Side-chain changes in a minibinder against MntR

The target was the bacterial transcriptional regulator MntR.

Target sequence: MEEKLSKSLEDYLEAILIIKKQKGEVRVKDLMSFFNYKVSSVNQAIKQLKAKELVEHESYGNIKLTEKGKNLAKQVYKKHTLLVEFLSSILQIEQNIAERDACSFEHFIHEETYRKFKKMVKFFNKNTECLKLLQKIIGEEK

Starting binder sequence: NEEEEEEKRERNYRILREFFEDVFEPFFRLAEKAKNGSVSRSDLREFYRKVMALYEKFAAELAQ

Co-folded model of the target and the binder:
Amino acid sequence: MEEKLSKSLEDYLEAILIIKKQKGEVRVKDLMSFFNYKVSSVNQAIKQLKAKELVEHESYGNIKLTEKGKNLAKQVYKKHTLLVEFLSSILQIEQNIAERDACSFEHFIHEETYRKFKKMVKFFNKNTECLKLLQKIIGEEK
Amino acid sequence: NEEEEEEKRERNYRILREFFEDVFEPFFRLAEKAKNGSVSRSDLREFYRKVMALYEKFAAELAQ
């Protein structure tokens, strides 16, 4: 049974995945800017992630996810994207609020809960007439 | 401290588990009606109102 990461370390793994997608490489300065944190805080987090074999980082080099680190980052990210889709696309909550709440919620979702939630989102995506009617009703309630 | 952070984490897990389990009930009823016929406007309004009430309750509890 895998040891559970802190929310803060999961945030770092997710951020590394996102920055890699955006910029092609990840450096300590990128994480400092992403979180608006001091270098000492970022270095401490990277040290902890290295000790857990989730990232690789040589002095002055790029930060890279290991295979294990990438898998964990993707698990957090898939929950994030699913929650944003539910809150914004289905419930029509404003995008910025949906993103903020998804970031808060994603760390607390177990895999079984994720699978059930994914079925709910898939139902609406496959039943587009039902989704359109729901969205019309939501607009009337606003 | 570390003990307070763990207690808050445990509370948040409990709150989130309750939220998702409560949302699944109105969804399963909606899905069953879709299998047996069509989903009415009234069914969708009920689903939306229940889900939004749960979402707002959960958000308030996490803010504490």
């Amino acid at each position: 049974m895998e040891e559970k990461l802190s929310k803060s370390l999961e945030d770092y793994l997710e951020a590394i995945l996102i920055i890699k997608k955006q910029k092609g490489e990840v450096r300590v300065k990128d994480l400092m800017s992403f979180f608006n944190y001091k270098v000492s805080s970022v270095n401490q987090a990277i040290k902890q992630l290295k000790a857990k074999e989730l990232v690789e980082h040589e002095s002055y080099g790029n930060i890279k996810l290991t295979e294990k680190g990438k898998n964990l980052a993707k698990q957090v990210y898939k929950k994030h994207t699913l929650l944003v889709e539910f809150l914004s696309s289905i419930l029509q909550i404003e995008q910025n609020i949906a993103e903020r709440d998804a970031c808060s919620f994603e760390h607390f979702i177990h895999e079984e809960t994720y699978r059930k939630f994914k079925k709910m989102v898939k139902f609406f995506n496959k039943n587009t007439e039902c989704l359109k009617l729901l969205q019309k009703i939501i607009g009337e309630e606003k | 401290n570390e003990e307070e952070e763990e207690e808050k984490r445990e509370r948040n897990y409990r709150i989130l588990r309750e939220f998702f389990e409560d949302v699944f009930e109105p969804f399963f009823r909606l899905a069953e009606k879709a299998k047996n016929g069509s989903v009415s406007r009234s069914d969708l309004r009920e689903f939306y109102r229940k889900v939004m009430a749960l979402y707002e309750k959960f958000a308030a509890e996490l803010a504490q």

Every structure and every effect on binding described here came from calculation, and none was measured.

Design 1. Y13L replaced a tyrosine in the binder's first helix that hydrogen-bonded to target K4 and lay against target F108. Predicted binding was essentially unchanged, and the starting sequence remained the parent, the best design so far. Leucine still touched F108, but the hydrogen bond disappeared, as did the contact of binder N12 with F108. The bond to K4 apparently contributed little.

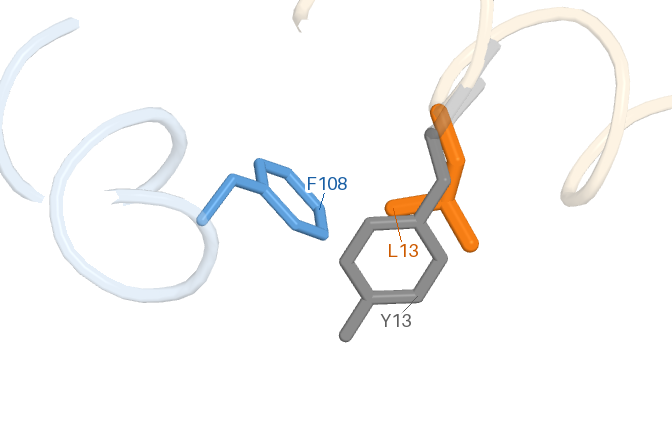
Y13L beside target F108, with the old side chain in gray, the new one in orange and the target in blue. The close-ups each come from a single predicted structure, whose polar contacts are dashed; the text counts only contacts that most of the models share.

Design 2. V23A/V39W altered a first-helix valine that rested on target M120 and a loop valine that only grazed target C130. The calculation showed no clear preference, and neither change was kept. A23 had no stable partner, whereas W39 reached target C130 and L133. A gain in the loop may have offset a loss in the helix, or both changes may have mattered little.

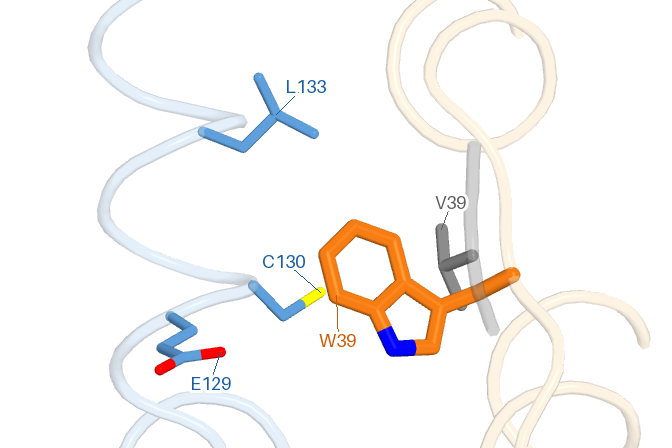
V39W with target E129, C130 and L133.

Design 3. R9K exchanged a first-helix arginine that lay near another positive residue, target K4. Predicted binding stayed about level, so the parent was retained. The new lysine made no lasting contact with the target. Since the change preserved the charge, it revealed little about the cost of repulsion here.

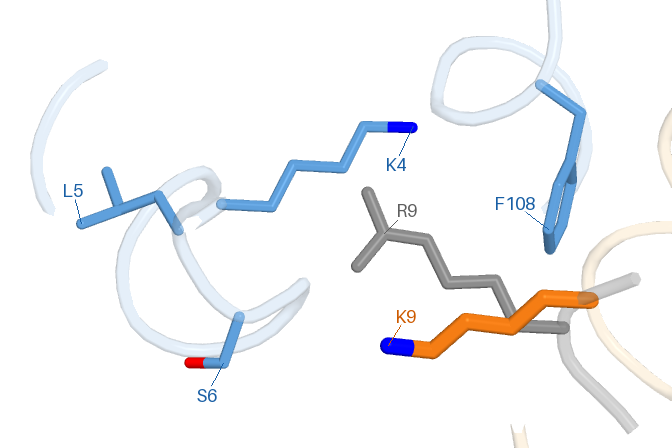
R9K with target K4, L5, S6 and F108.

Design 4. In the binder's second helix, F58M removed a ring that leaned on target F105. The calculation rated this design about equal to the parent, and it was set aside. Methionine maintained the F105 contact, although binder N12 lost touch with target F108. A flexible nonpolar side chain seemed to serve as well as an aromatic one.

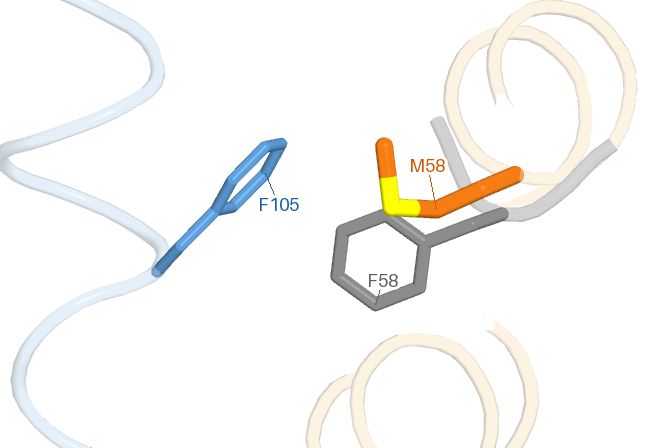
F58M with target F105.

Design 5. L44W/F47E changed two second-helix residues: the leucine nestled among target C130, L133, L134 and I137, and the phenylalanine met target F124 and L134. The pair was disfavored by the calculation and discarded. The binder could not be placed reliably, so no new contacts could be assigned. Burying a charge among nonpolar residues was a plausible cause, as was crowding by tryptophan, but the two were not separated.

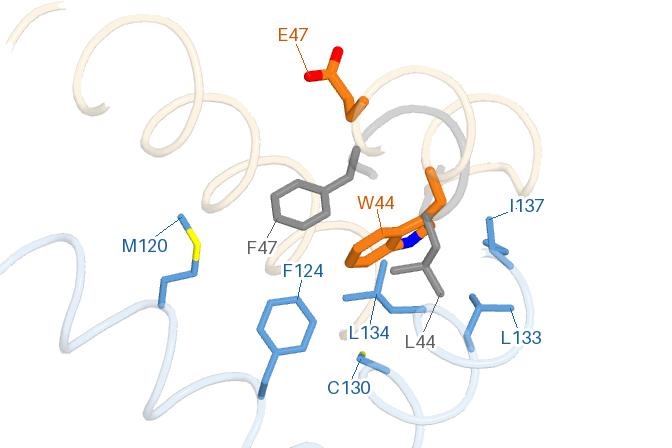
L44W/F47E with target M120, F124, C130, L133, L134 and I137.

Design 6. R41E reversed the charge of a second-helix arginine that touched target I137, formed a salt bridge with target E140 and lay close to target K136. Predicted binding improved, and this design became the parent. Glutamate kept the I137 contact but now faced a like charge in E140, while binder F58 parted from target F105. Relief of the repulsion from K136 may have outweighed the lost salt bridge.

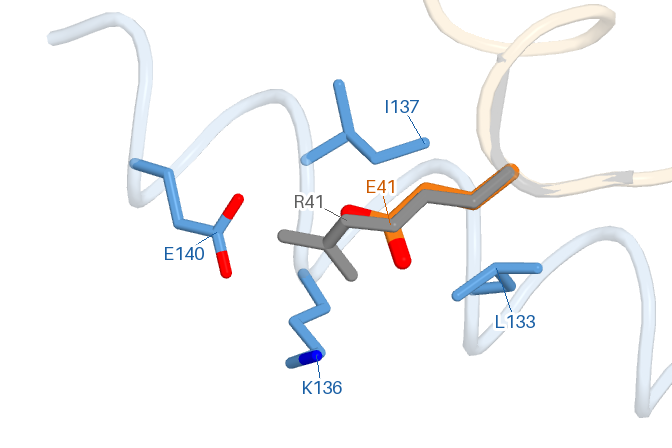
R41E with target L133, K136, I137 and E140.

Design 7. F27Y added a hydroxyl to a first-helix ring seated against target M120 and F123. The change reduced predicted binding and was dropped. Tyrosine retained both partners, but binder L30 no longer reached target F124. A hydroxyl is costly to remove from water, and this nonpolar patch probably offered little in return.

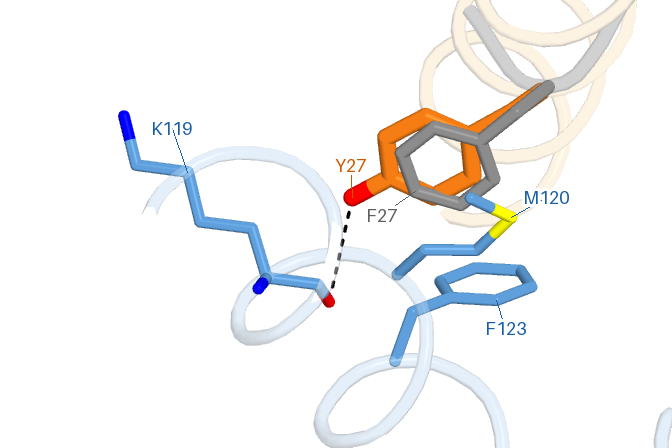
F27Y with target K119, M120 and F123.

Design 8. V51A trimmed a second-helix valine in contact with target F86 and L91. The calculation disfavored it, so valine stayed. Alanine reached only L91. Among other shifts, binder L16 traded target F105 for I109, and binder F20 lost target L83. The valine's branches probably filled space that a single methyl group could not.

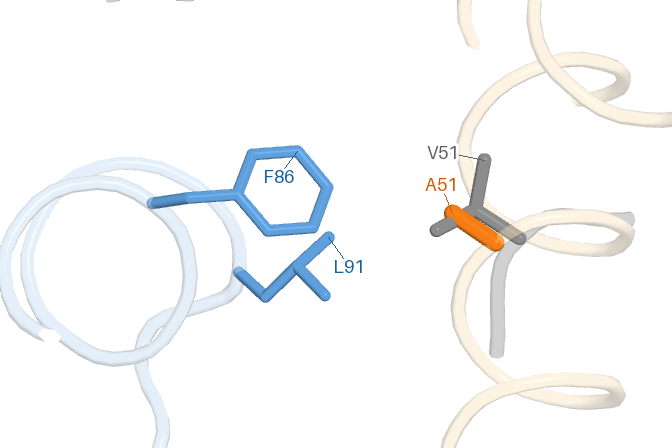
V51A with target F86 and L91.

Design 9. N12E/F24W altered two first-helix residues, an asparagine against target F108 and a phenylalanine against target T113, K116 and F117. Predicted binding was reduced, and the parent stood. E12 still touched F108, while W24 lay on target K116 and M120. This design alone could not show whether the new charge or the larger ring was responsible.

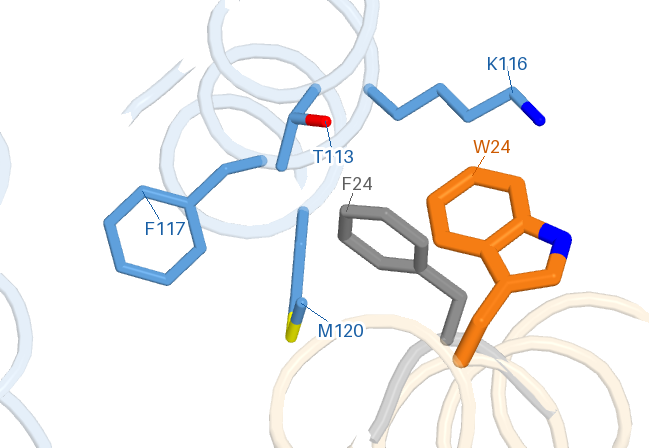
F24W with target T113, K116, F117 and M120.

Design 10. R49F replaced a second-helix arginine that formed a salt bridge with target E141. It was disfavored by the calculation and not adopted. Phenylalanine lay against E141 but could not pair with its charge, which suggested that the arginine's value was mainly electrostatic.

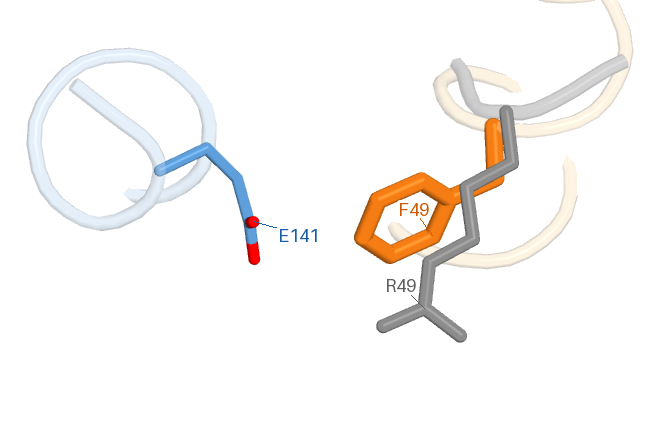
R49F with target E141.

Design 11. F24W was made alone, enlarging the ring that contacted target T113, K116 and F117. Predicted binding was about the same as for the parent, which kept its phenylalanine. Tryptophan now rested along target K116 and K119. The site seemed to tolerate either ring, pointing to N12E, alone or in combination, as the liability in design 9.

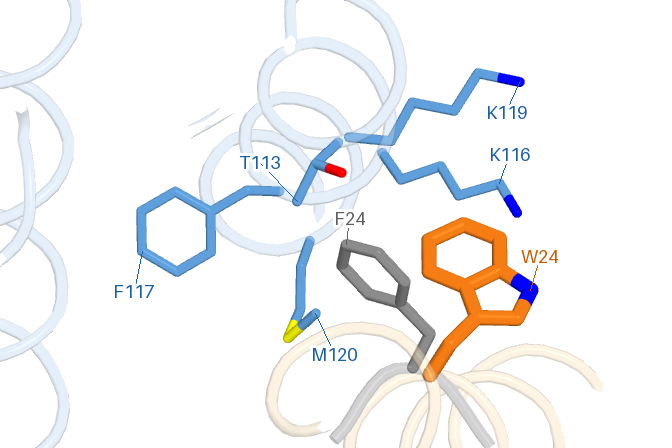
F24W with target T113, K116, F117, K119 and M120.

Design 12. R17Q changed a first-helix arginine that had no consistent contact with the target. The calculation favored it, and it joined R41E in the parent. Glutamine formed a hydrogen bond to target T113, and binder L62 gained a contact with target S104. The shorter, neutral amide was probably better placed to meet the threonine.

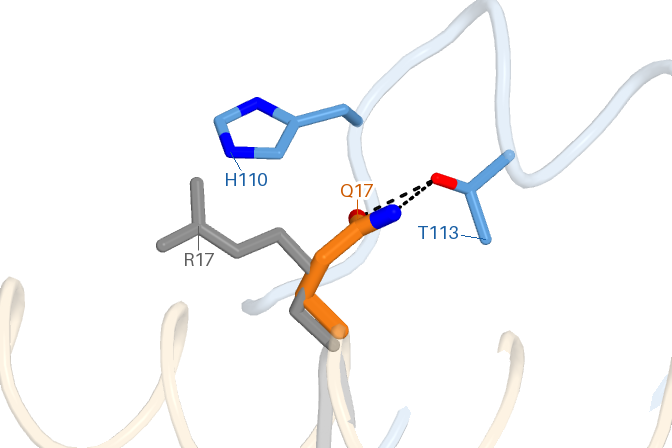
R17Q with target H110 and T113.

Design 13. N12E, by itself, put a negative charge where the binder's asparagine touched target F108. Predicted binding was greatly reduced, and the change was rejected. Glutamate only brushed F108. Binder Y13 lost a hydrogen bond to the backbone of target H107, and binder M52 and L62 separated from target I93 and S104, respectively. A carboxylate may have been less suitable than a neutral amide beside the aromatic ring.

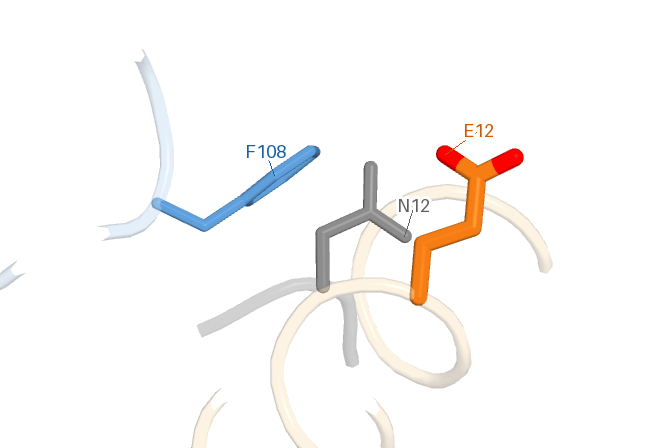
N12E with target F108.

Design 14. F27Y was made in the current parent, where the phenylalanine contacted target M120, F123 and F124. The calculation again disfavored tyrosine, and it was not kept. Y27 held M120 and F123 but lost F124, and several contacts shifted elsewhere. The same result in two parents strengthened the inference that this patch preferred a wholly nonpolar ring.

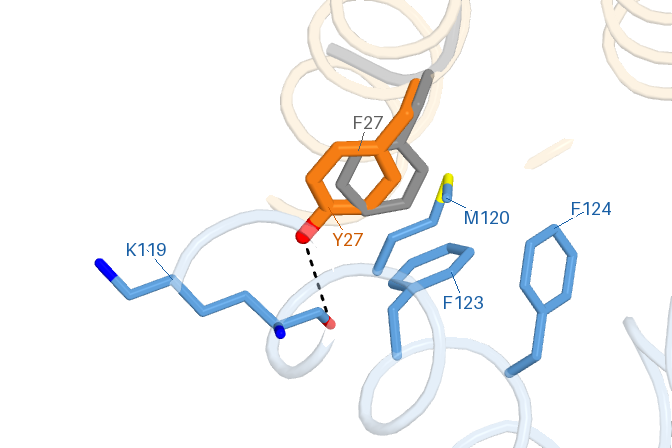
F27Y with target K119, M120, F123 and F124.

Design 15. N12E/F27Y changed both the asparagine beside target F108 and the phenylalanine beside target M120, F123 and F124. Predicted binding was reduced, leaving the parent in place. E12 touched F108 and formed a salt bridge with target K7, while Y27 again lacked F124. The bridge might explain why the penalty was milder than for N12E alone. Because glutamate retained F108 here and in design 9, loss of that contact could not explain all three reductions.

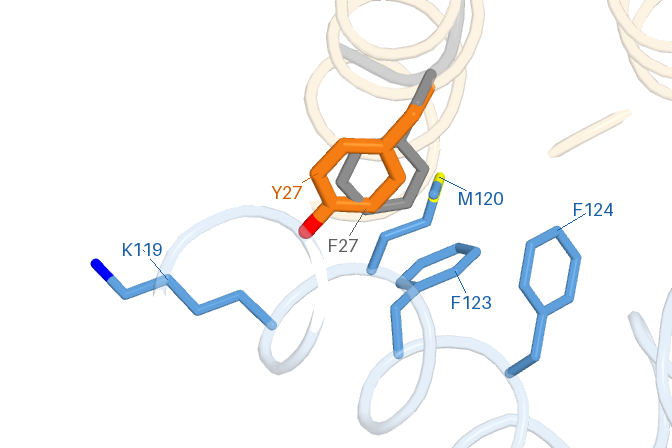
F27Y, from the N12E/F27Y pair, with target K119, M120, F123 and F124.

Design 16. L44F/E56R changed two second-helix residues, a leucine against target C130, L133, L134 and I137 and a glutamate without a regular target partner. The pair was favored by the calculation and carried forward. F44 kept all those contacts except I137, and R56 found no stable partner. Binder F47 regained target L134, while binder A34 lost target F123. The ring may have filled the nonpolar site better, but arginine could have acted through charge or helix stability, so neither change could be credited alone.

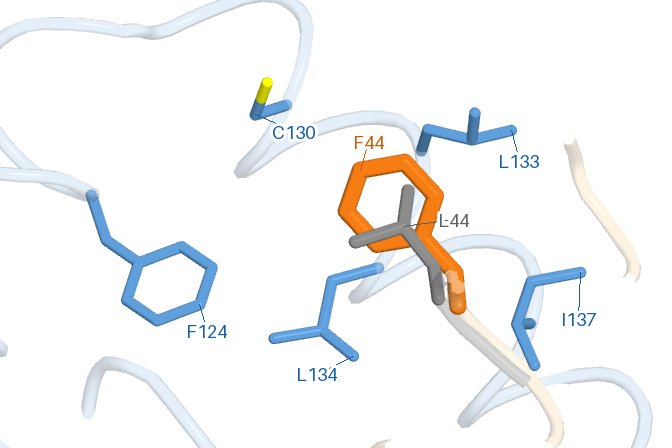
L44F with target F124, C130, L133, L134 and I137.

The best design overall was design 16, carrying R17Q/R41E/L44F/E56R. Its predicted binding was greatly improved over the start, and its interface was modelled with confidence.

Final binder sequence: NEEEEEEKRERNYRILQEFFEDVFEPFFRLAEKAKNGSVSESDFREFYRKVMALYRKFAAELAQ

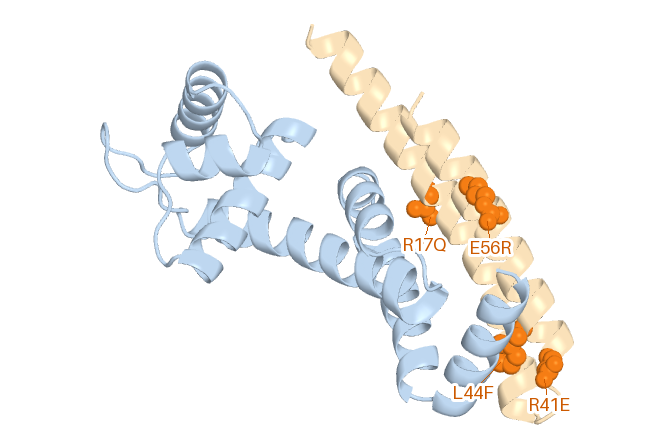
The whole final complex, with the target in pale blue, the binder in pale orange and the side chains that differ from the start as orange spheres.

The predictions favored a broad nonpolar face spread over two binder helices. On the first, L16, F19, F20, F24 and F27 covered target F105, F108, I109, F117, M120, F123 and F124. On the second, F44 and F47 met the patch around target L134, V51 reached target F86 and L91, and Y55 combined nonpolar contacts with a hydrogen bond to target D101. Binder positions 13, 24 and 58 each tolerated another sizeable hydrophobic residue.

Around this face, the calculation preferred polar residues suited to their neighbors: glutamine at binder position 17 for target T113, arginine at 49 for target E141, and glutamate at 41, which paired with target K136 in the final model. The changes to avoid, on these predictions, were glutamate at 12, a hydroxyl on the ring at 27, alanine at 51, loss of the salt bridge at 49, and the combination of tryptophan at 44 with glutamate at 47.